# Mutations in a nanobody designed against an Alphaproteobacteria acylphosphatase

The starting design was a 122-residue nanobody (VHH), modelled against the helices, loop and strand that form one face of an acylphosphatase from Alphaproteobacteria. All structures and outcomes described here came from computation, and none was measured. Residues are numbered sequentially along each chain, without an antibody numbering scheme.

Target sequence: MEYFSGRLGLGGASERAAEIRFEGVLGPSFVDFVMARATRLGLKGWIQDIGPSVLVLVEGPEALVDSFEITCSLGPIASRVDSWVRSDRSPGLNTVGFERRH

Starting nanobody: QVQLQESGGGLVQAGGSLRLSCAASGNTSSIYAMGWYRQAPGKEREFVASIRLDGITRYADSVKGRFTISRDNAKNTVYLQMNSLKPEDTAVYYCAVAALDDDDPLLFDQYWGQGTQVTVSS

Computed backbone of the complex, before any changes:
């Protein structure tokens, strides 16, 4: 068995990628909030407002991705997140930092 | 800095009720939202309920109608009333607080309690 709690043969810290779809009354204030949070945490990925949803793809250390999801689910006061769904993805994004897509 | 102290966990039979409490202390004037997450053995931590400073509440679908979150602003305490408990509600329940960052109002700092065990026996 090659699965230990340790790091034998696997290298560094756990990287995670996740797609998160947000629903609600989101708007530009939500996009700005997500951009600020991702940049603060040094995460890679992108955000796209695809009305009525906002789609986010995010990659980084597992703890920071989890923290990002939690914070974004609250949203800034001008937004109301009604629901969100996270789907894990394989890491390997090629973005330079965190980008806004139109 | 915000410190969190949970209480109210325990062992209860299915169909029973428990009330969780989480008291916040320290720099509580910056608290934006308080809430509850849970983690069952072998599973990832999942959202249960939250309440924002403007009173907006959110619930996970699995607990809607059974759980009620409420907040006593004077005591900086959040409560989770859990009714009609099921064995699948068995988990460690974590209190969580989002506080506004002193330097950037678009950012939150996250604080977590140590967790309290809830065990629902069939």
């Amino acid at each position: 068995m090659e699965y230990f709690s340790g790091r034998l043969g696997l290298g560094g810290a756990s990287e995670r990628a996740a797609e998160i779809r947000f629903e609600g009354v989101l708007g530009p204030s939500f996009v700005d909030f997500v951009m600020a949070r991702a940049t603060r945490l040094g995460l890679k990925g992108w955000i796209q407002d695809i009305g009525p949803s906002v789609l986010v793809l995010v990659e980084g250390p597992e703890a920071l991705v989890d923290s990002f999801e939690i914070t974004c689910s609250l949203g800034p006061i001008a937004s109301r997140v009604d629901s969100w769904v996270r789907s894990d993805r394989s890491p390997g994004l090629n973005t330079v930092g965190f980008e806004r897509r139109h | 800095q915000v410190q969190l102290q949970e209480s109210g966990g325990g062992l209860v039979q299915a169909g029973g009720s428990l009330r969780l409490s989480c008291a916040a202390s320290g720099n509580t004037s910056s608290i934006y939202a308080m809430g509850w997450y849970r983690q069952a053995p072998g599973k990832e931590r999942e959202f249960v309920a939250s309440i924002r400073l403007d009173g907006i509440t959110r619930y996970a679908d699995s607990v809607k109608g059974r759980f009620t979150i409420s907040r006593d602003n004077a005591k900086n305490t959040v409560y989770l009333q859990m009714n009609s408990l099921k064995p699948e509600d068995t988990a460690v329940y974590y209190c969580a607080v989002a506080a506004l960052d002193d330097d950037d109002p678009l950012l939150f700092d996250q604080y977590w309690g140590q967790g309290t065990q809830v065990t629902v026996s069939s």

The nanobody's CDR1 and CDR2 gathered around target residues Leu74 to Asp82. Tyr32 and Arg52 hydrogen-bonded to the backbone there and, with Asp54, packed against target Ile77, while Arg58 reached the strand at Val81. CDR3 lay across the helices, with Leu107 against target Ala36 and Arg40, Phe108 against Phe33, Thr71 and Leu74, and Gln110 at Ser67. The framework also took part: Tyr37 and Trp112 met target Ile70, and Phe47 met Trp84.

Each mutant was built on the current lead, initially the starting design, and compared with it. Mutations always refer to the nanobody.

## 1. F108H

The F108H mutant scored far below the starting design. Phe108 in CDR3 had rested against target Phe33, Thr71 and Leu74, with its backbone hydrogen-bonded to Arg37. The mutant could not be placed reliably on the target. Histidine keeps a flat ring but is smaller and more polar, which probably suited this largely nonpolar patch poorly.

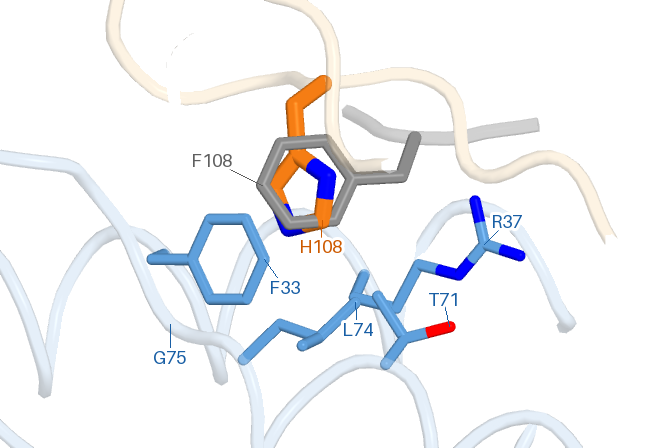
F108H, with the old side chain in gray, the new one in orange, and target residues including Phe33, Thr71 and Leu74 in blue. Dashes in these pictures mark polar contacts in a single prediction; some don't hold up in repeat predictions, and the text doesn't count them.

## 2. R52S

R52S was expected to give a much weaker binder. Arg52 in CDR2 had hydrogen-bonded to the backbone of target Leu74, Ile77 and Ser79 and packed against Ile77. Arginine can donate to several carbonyl oxygens at once, whereas serine is probably too short to reach them. No dependable binding mode emerged.

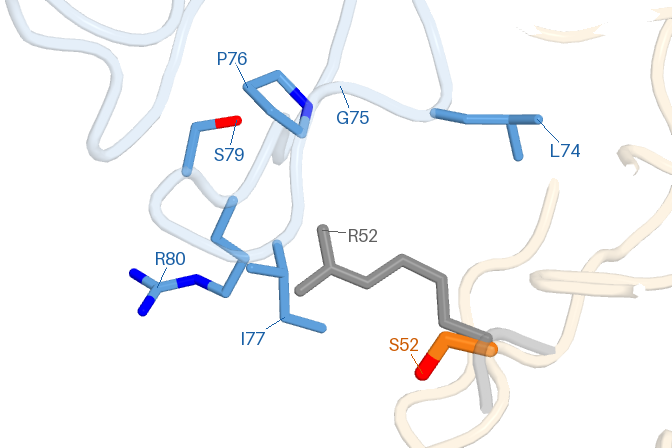
R52S, overlaid on the earlier pose, beside target Leu74, Ile77 and Ser79.

## 3. F108Q

With F108Q, the design fell far below the current lead, and its position on the target was uncertain. Glutamine put a flexible, polar amide where the phenyl ring had met target Phe33 and Leu74. As with histidine, the likely cost was burying polar atoms without suitable partners.

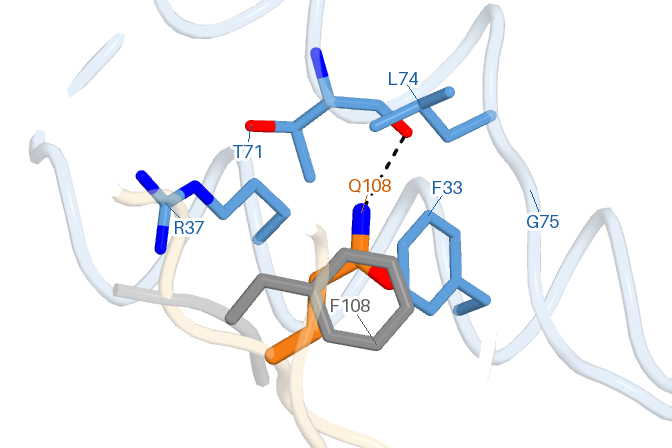
F108Q among target Phe33, Arg37, Thr71 and Leu74.

## 4. F108M

The F108M mutant was expected to be a stronger binder and became the current lead. Met108 still packed against target Phe33 and Thr71. It lost the Leu74 contact, and packing against Arg37 replaced the backbone hydrogen bond to that residue. A flexible, nonpolar chain apparently suited the site, although the contacts alone did not show why it outscored phenylalanine.

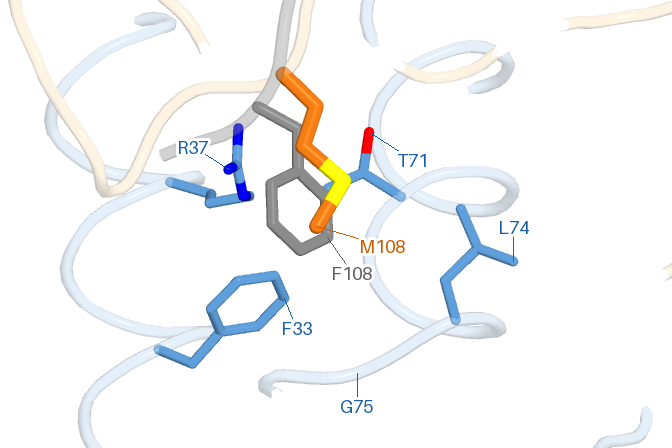
F108M beside target Phe33, Arg37, Thr71 and Leu74.

## 5. S50R

S50R scored below the current lead. Ser50 in CDR2 had only grazed target Leu74. Arg50 packed against it and formed hydrogen bonds to Ser73 and the backbone of Val81. The added contacts did not explain the decline, but confining a large, charged group near the binder's own Arg52 and Arg58 may have cost more than they returned.

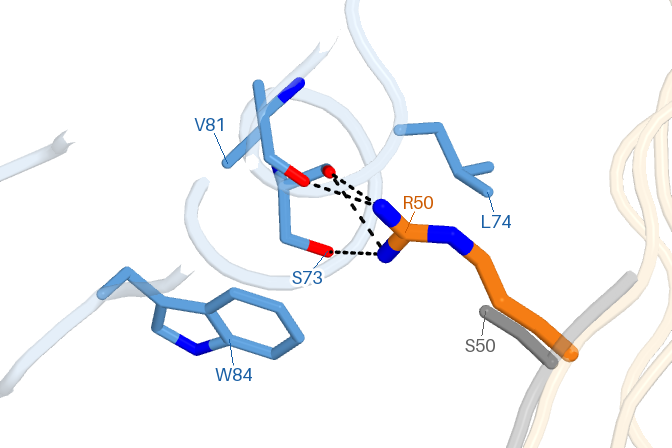
S50R with target Ser73, Leu74, Val81 and Trp84.

## 6. R52K + L106Y + L107P

The R52K + L106Y + L107P mutant was expected to be a far weaker binder, and no clear pose was found. In the lead, Arg52 bonded to the target backbone from Leu74 to Ser79, Leu106 met target Ala36 and Arg37, and Leu107 lay against Arg40. Lysine lacks arginine's broad array of donors, tyrosine adds bulk, and proline constrains the backbone. Their separate effects could not be distinguished.

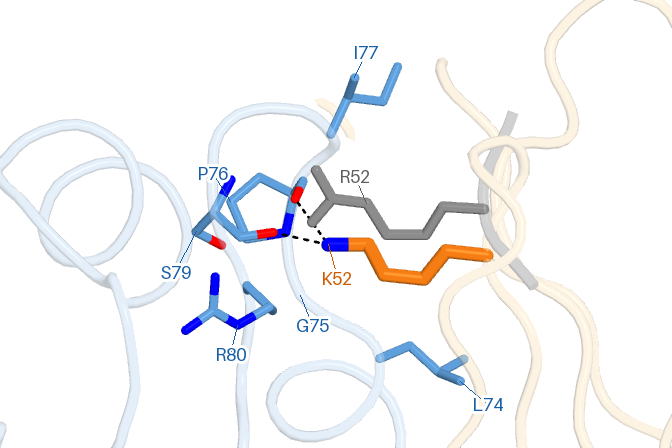
The R52K mutation beside target Leu74, Pro76, Ile77 and Ser79.

## 7. D54W

D54W left the design far below the current lead. Asp54 in CDR2 had packed against target Ile77, and with tryptophan there the complex could not be modelled with confidence. A nonpolar neighbour might seem to invite an indole ring, but the ring may have crowded the site or distorted the CDR2 turn.

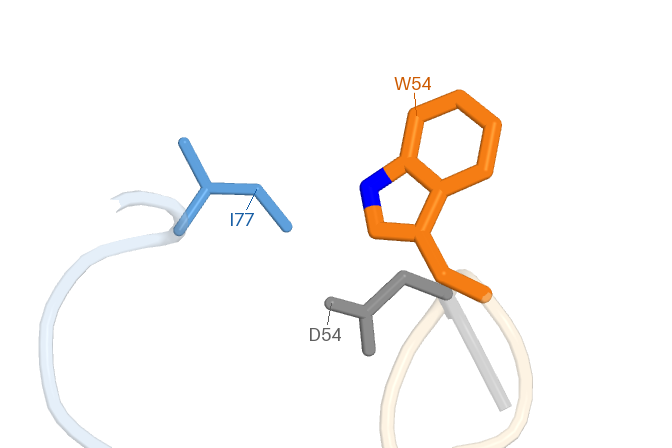
D54W, overlaid on the earlier pose, next to target Ile77.

## 8. Y32W

A weaker binder was expected from Y32W. Like Tyr32 in CDR1, Trp32 packed against target Ile77 and hydrogen-bonded to the Gly75 backbone, but it lacked the bond to the Ile77 backbone. Binder Asp54 also lost its contact with Ile77. In CDR3, Asp101 gained a salt bridge to target Arg40 and Leu107 reached Ala36. The larger ring plausibly disturbed the fit around the target loop more than these gains could offset.

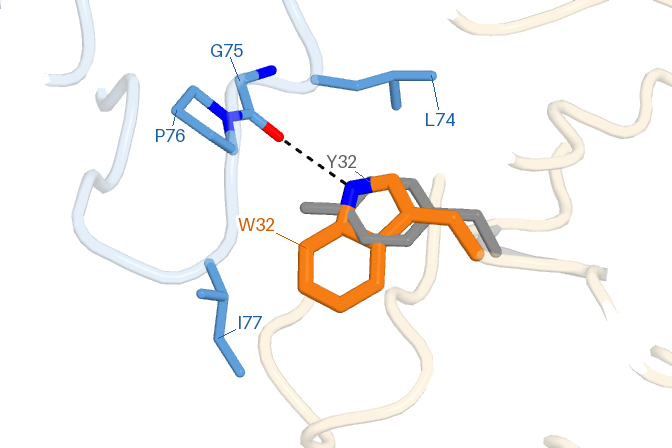
Y32W against target Leu74, Gly75, Pro76 and Ile77.

## 9. S50A + R52L + L107R

Combining S50A + R52L + L107R gave a mutant that scored far below the current lead and had no settled pose. Ser50 had made little contact, but leucine could not replace the side-chain hydrogen bonds of Arg52. Arg107 also brought a positive charge to where leucine had packed against target Arg40. Either change could have contributed.

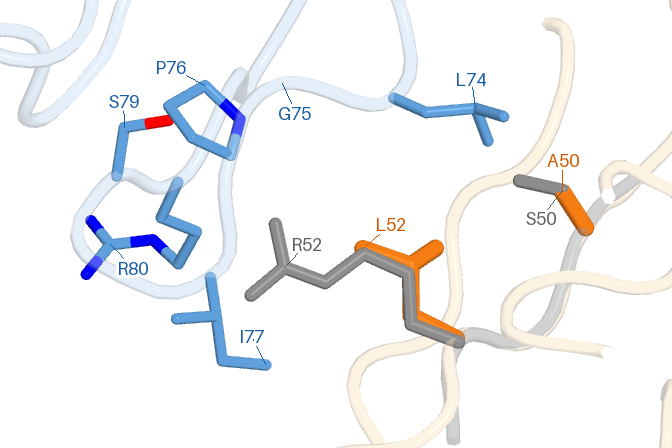
R52L and S50A, overlaid on the earlier pose, near target Leu74, Ile77 and Ser79.

## 10. D54G + D104E + P105R

The D54G + D104E + P105R mutant was expected to be a much weaker binder, with no trustworthy placement on the target. Asp54 had touched target Ile77, Asp104 had formed a salt bridge with Arg40, and Pro105 had made no consistent contact. Glutamate kept the charge, but adding glycine and removing proline may have loosened CDR2 and CDR3.

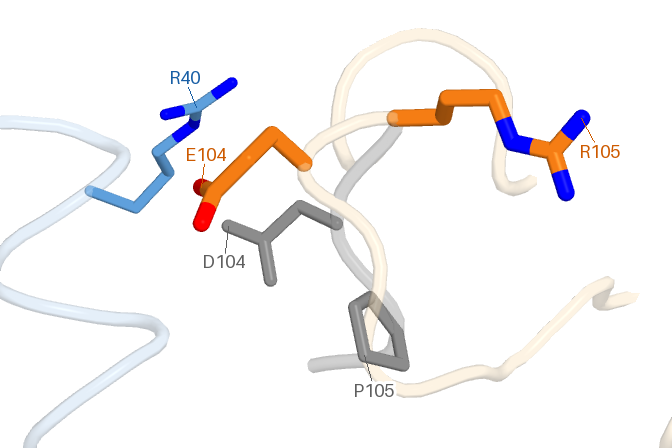
D104E and P105R, overlaid on the earlier pose, with target Arg40.

## 11. R58Y

R58Y scored far below the current lead. Arg58 in CDR2 had hydrogen-bonded to the backbone of target Val81 and packed against Asp82. The mutant yielded no reliable complex from which to read new contacts. A rigid aromatic ring may have fitted poorly against this strand.

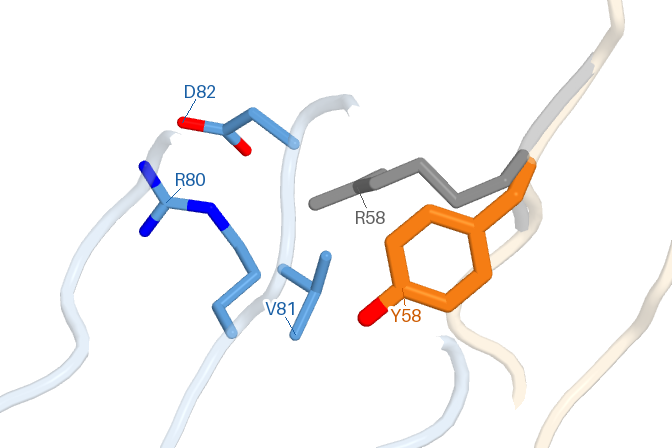
R58Y, overlaid on the earlier pose, beside target Arg80, Val81 and Asp82.

## 12. R58L

R58L scored above the current lead and was carried forward alongside F108M. Leu58 gave up the hydrogen bond to target Val81, kept the packing against Asp82 and added packing against Trp84. In CDR3, the Pro105 backbone bonded to target Arg37 and Leu106 met Arg40, while Met108 lost contact with Phe33. The hydrogen bond was therefore dispensable in the model, and compact aliphatic packing seemed to suit the strand better than arginine or tyrosine did.

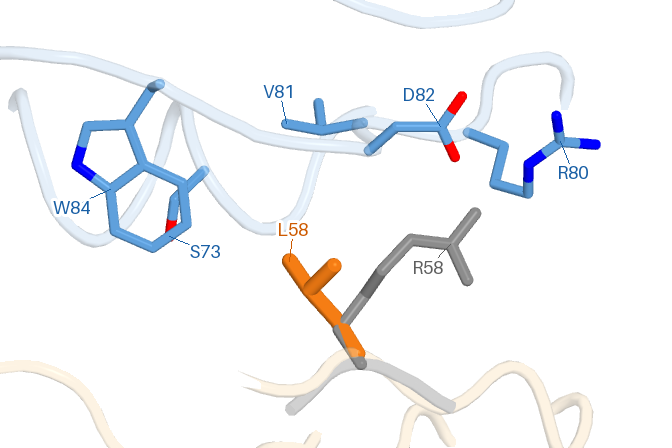
R58L beside target Val81, Asp82 and Trp84.

## 13. L53V + M108F + Q110F

The L53V + M108F + Q110F mutant was expected to be a stronger binder and became the current lead, retaining R58L. Val53, like the leucine before it, only brushed target Ile77. Restoring Phe108 added Leu74 to the Thr71 contact. Phe110 in CDR3 gave up glutamine's hydrogen bonds to target Ser67 and Thr71 but still packed against Ser67 and Ile70.

Elsewhere, binder Leu58 gained contact with target Val81, and Leu106 packed against Arg37 and bonded to it through its own backbone. Better nonpolar coverage of the helix bearing Ile70 and Leu74 was a plausible explanation, but no individual mutation could be credited.

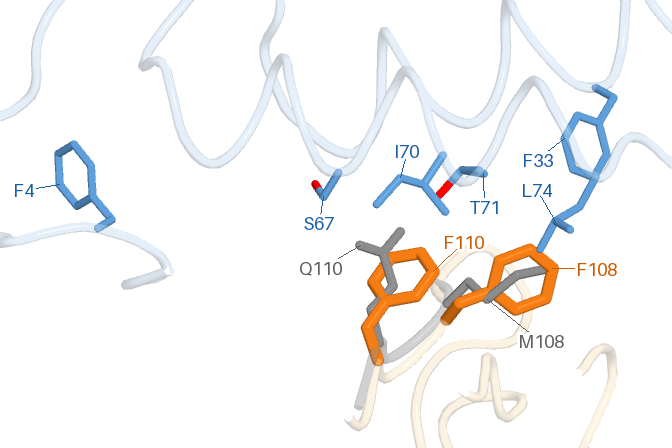
Q110F and M108F with target Phe33, Ser67, Ile70, Thr71 and Leu74.

## 14. Y32F + V53A + L58K

Y32F + V53A + L58K scored far below the current lead and could not be positioned with confidence. Phenylalanine lacked the hydroxyl available to Tyr32 for bonding to target Gly75. Lysine put a charge where Leu58 had packed against target Val81, Asp82 and Trp84. These seemed likelier causes than shortening the marginal Val53, though none was isolated.

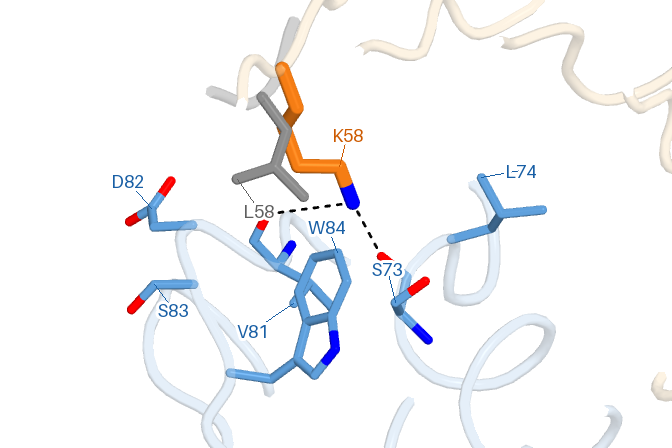
The L58K mutation beside target Val81, Asp82 and Trp84.

## 15. D104E

D104E scored about level with the current lead and was not adopted. Glu104 in CDR3 kept the salt bridge to target Arg40 but lost the packing that aspartate had made against it. Either acid appeared able to pair with this flexible side chain. The large drop in mutant 10 thus probably involved its other mutations, although the background differed.

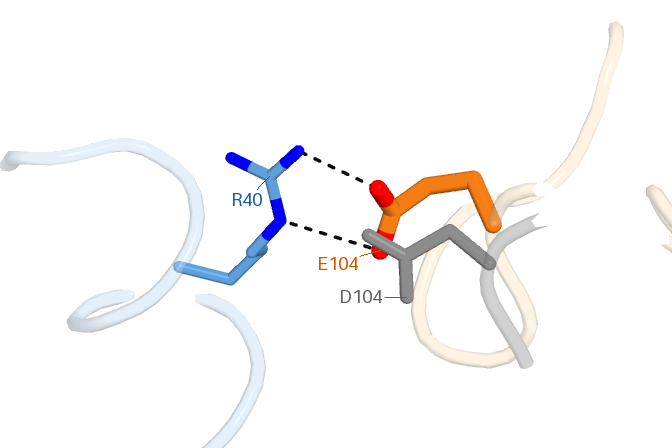
D104E with target Arg40.

## 16. Y32G + R52Y + D104R

A far weaker binder was expected from Y32G + R52Y + D104R, which produced no convincing pose. Glycine removed the ring that had lain against target Leu74 and Ile77, and tyrosine was unlikely to reproduce the backbone bonds of Arg52. Arg104 replaced the partner of target Arg40 with a like charge. Any or all of these could have caused the decline.

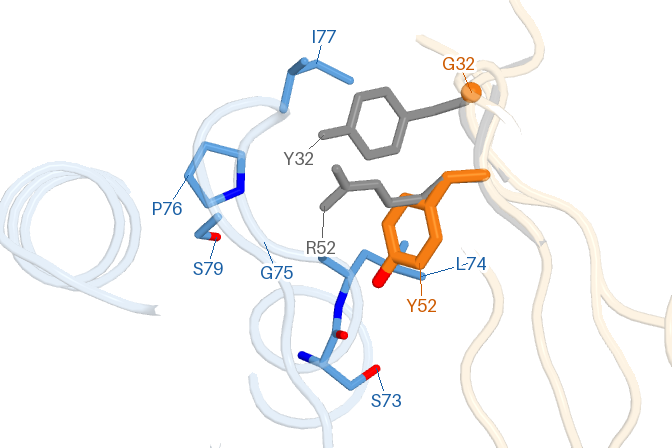
R52Y and Y32G, overlaid on the earlier pose, along target Ser73 to Ile77 and Ser79.

## 17. Y32P

The Y32P mutant scored far below the current lead, and its placement was unresolved. Tyr32 had packed against target Leu74 and Ile77 and hydrogen-bonded to the Gly75 backbone. Proline has neither the reach nor a donor group, and it may also have reshaped CDR1.

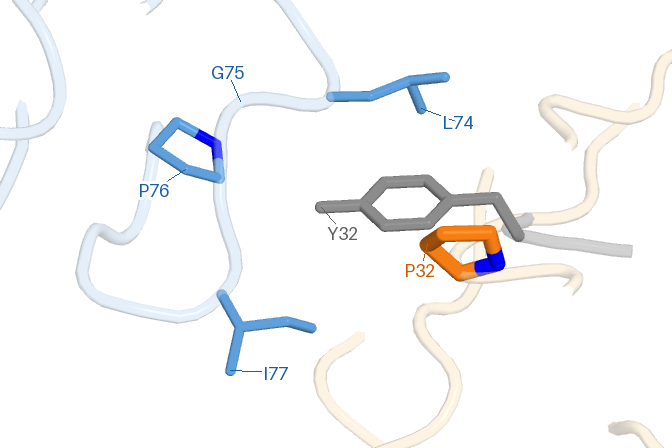
Y32P next to target Leu74, Gly75, Pro76 and Ile77.

## 18. S50Q

With S50Q, predicted binding was essentially unchanged, and the current lead was kept. Ser50 had scarcely met target Leu74, whereas Gln50 hydrogen-bonded to the Ser73 backbone. As with arginine here, extra bonding brought no advantage, perhaps because removing water from a polar group offset the gain.

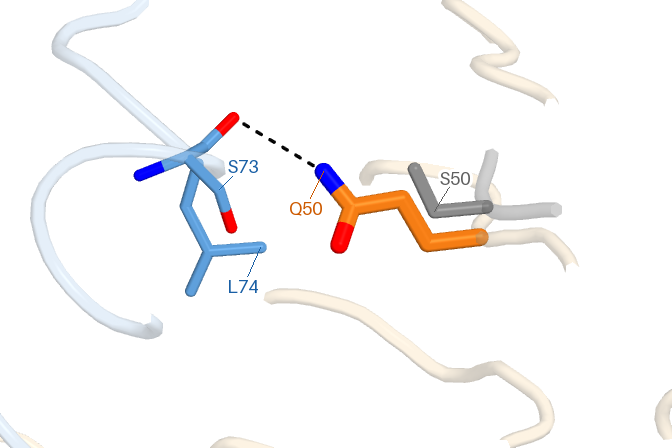
S50Q near target Ser73 and Leu74.

## 19. Y32N + L58E + F108L

Y32N + L58E + F108L was expected to give a much weaker binder, and no well-defined complex emerged. Asparagine was probably too short to replace Tyr32 at target Gly75 and Ile77. Glutamate put a negative charge where Leu58 had packed against target Asp82 and Trp84. Leu108 remained nonpolar but lacked the ring that had met Thr71 and Leu74, and its own effect was not isolated.

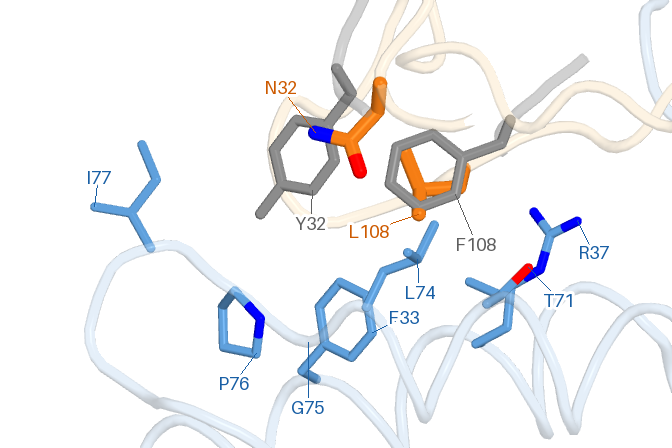
F108L and Y32N with target Phe33, Thr71, Leu74, Gly75 and Ile77.

## The resulting design

Mutant 13 was the best design overall. It scored far above the starting design, and its interface was predicted with confidence. It carried L53V + R58L + Q110F, with position 108 returned to phenylalanine.

Final nanobody: QVQLQESGGGLVQAGGSLRLSCAASGNTSSIYAMGWYRQAPGKEREFVASIRVDGITLYADSVKGRFTISRDNAKNTVYLQMNSLKPEDTAVYYCAVAALDDDDPLLFDFYWGQGTQVTVSS

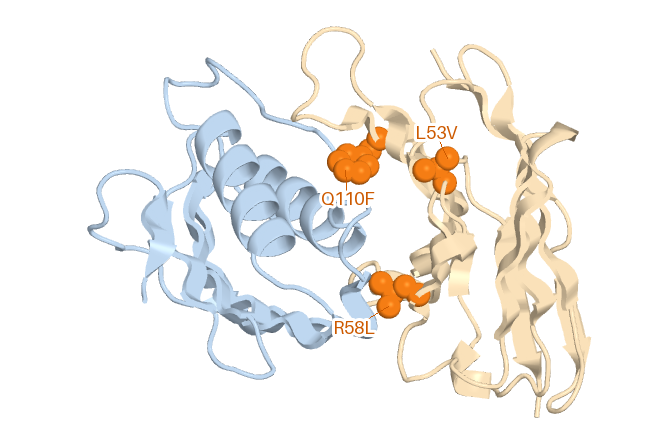
The whole final complex, with the target in pale blue, the binder in pale orange and side chains that differ from the start as orange spheres.

## What the target wants from a binder

The predictions favored keeping binder Arg52 and Tyr32, which combined backbone hydrogen bonds with packing around target Leu74 to Ser79. Every mutant altering either scored lower, though several carried other mutations. Asp54 beside target Ile77 was also best left in place.

On either side, the predictions favored nonpolar packing. Leucine at binder position 58 suited target Val81, Asp82 and Trp84. Position 108 accepted methionine or phenylalanine against Thr71, and Phe110 covered Ile70 as part of a beneficial combination, alongside framework Tyr37 and Trp112. Target Arg40 paired with either acid at binder position 104, while Leu106 and Leu107 packed along the same helix.

The predictions argued against polar residues at binder position 108, tryptophan at 32 or 54, tyrosine at 58 and arginine at 50. Added hydrogen bonds at position 50 brought no predicted gain, whereas trading one for well-fitted packing at position 58 did.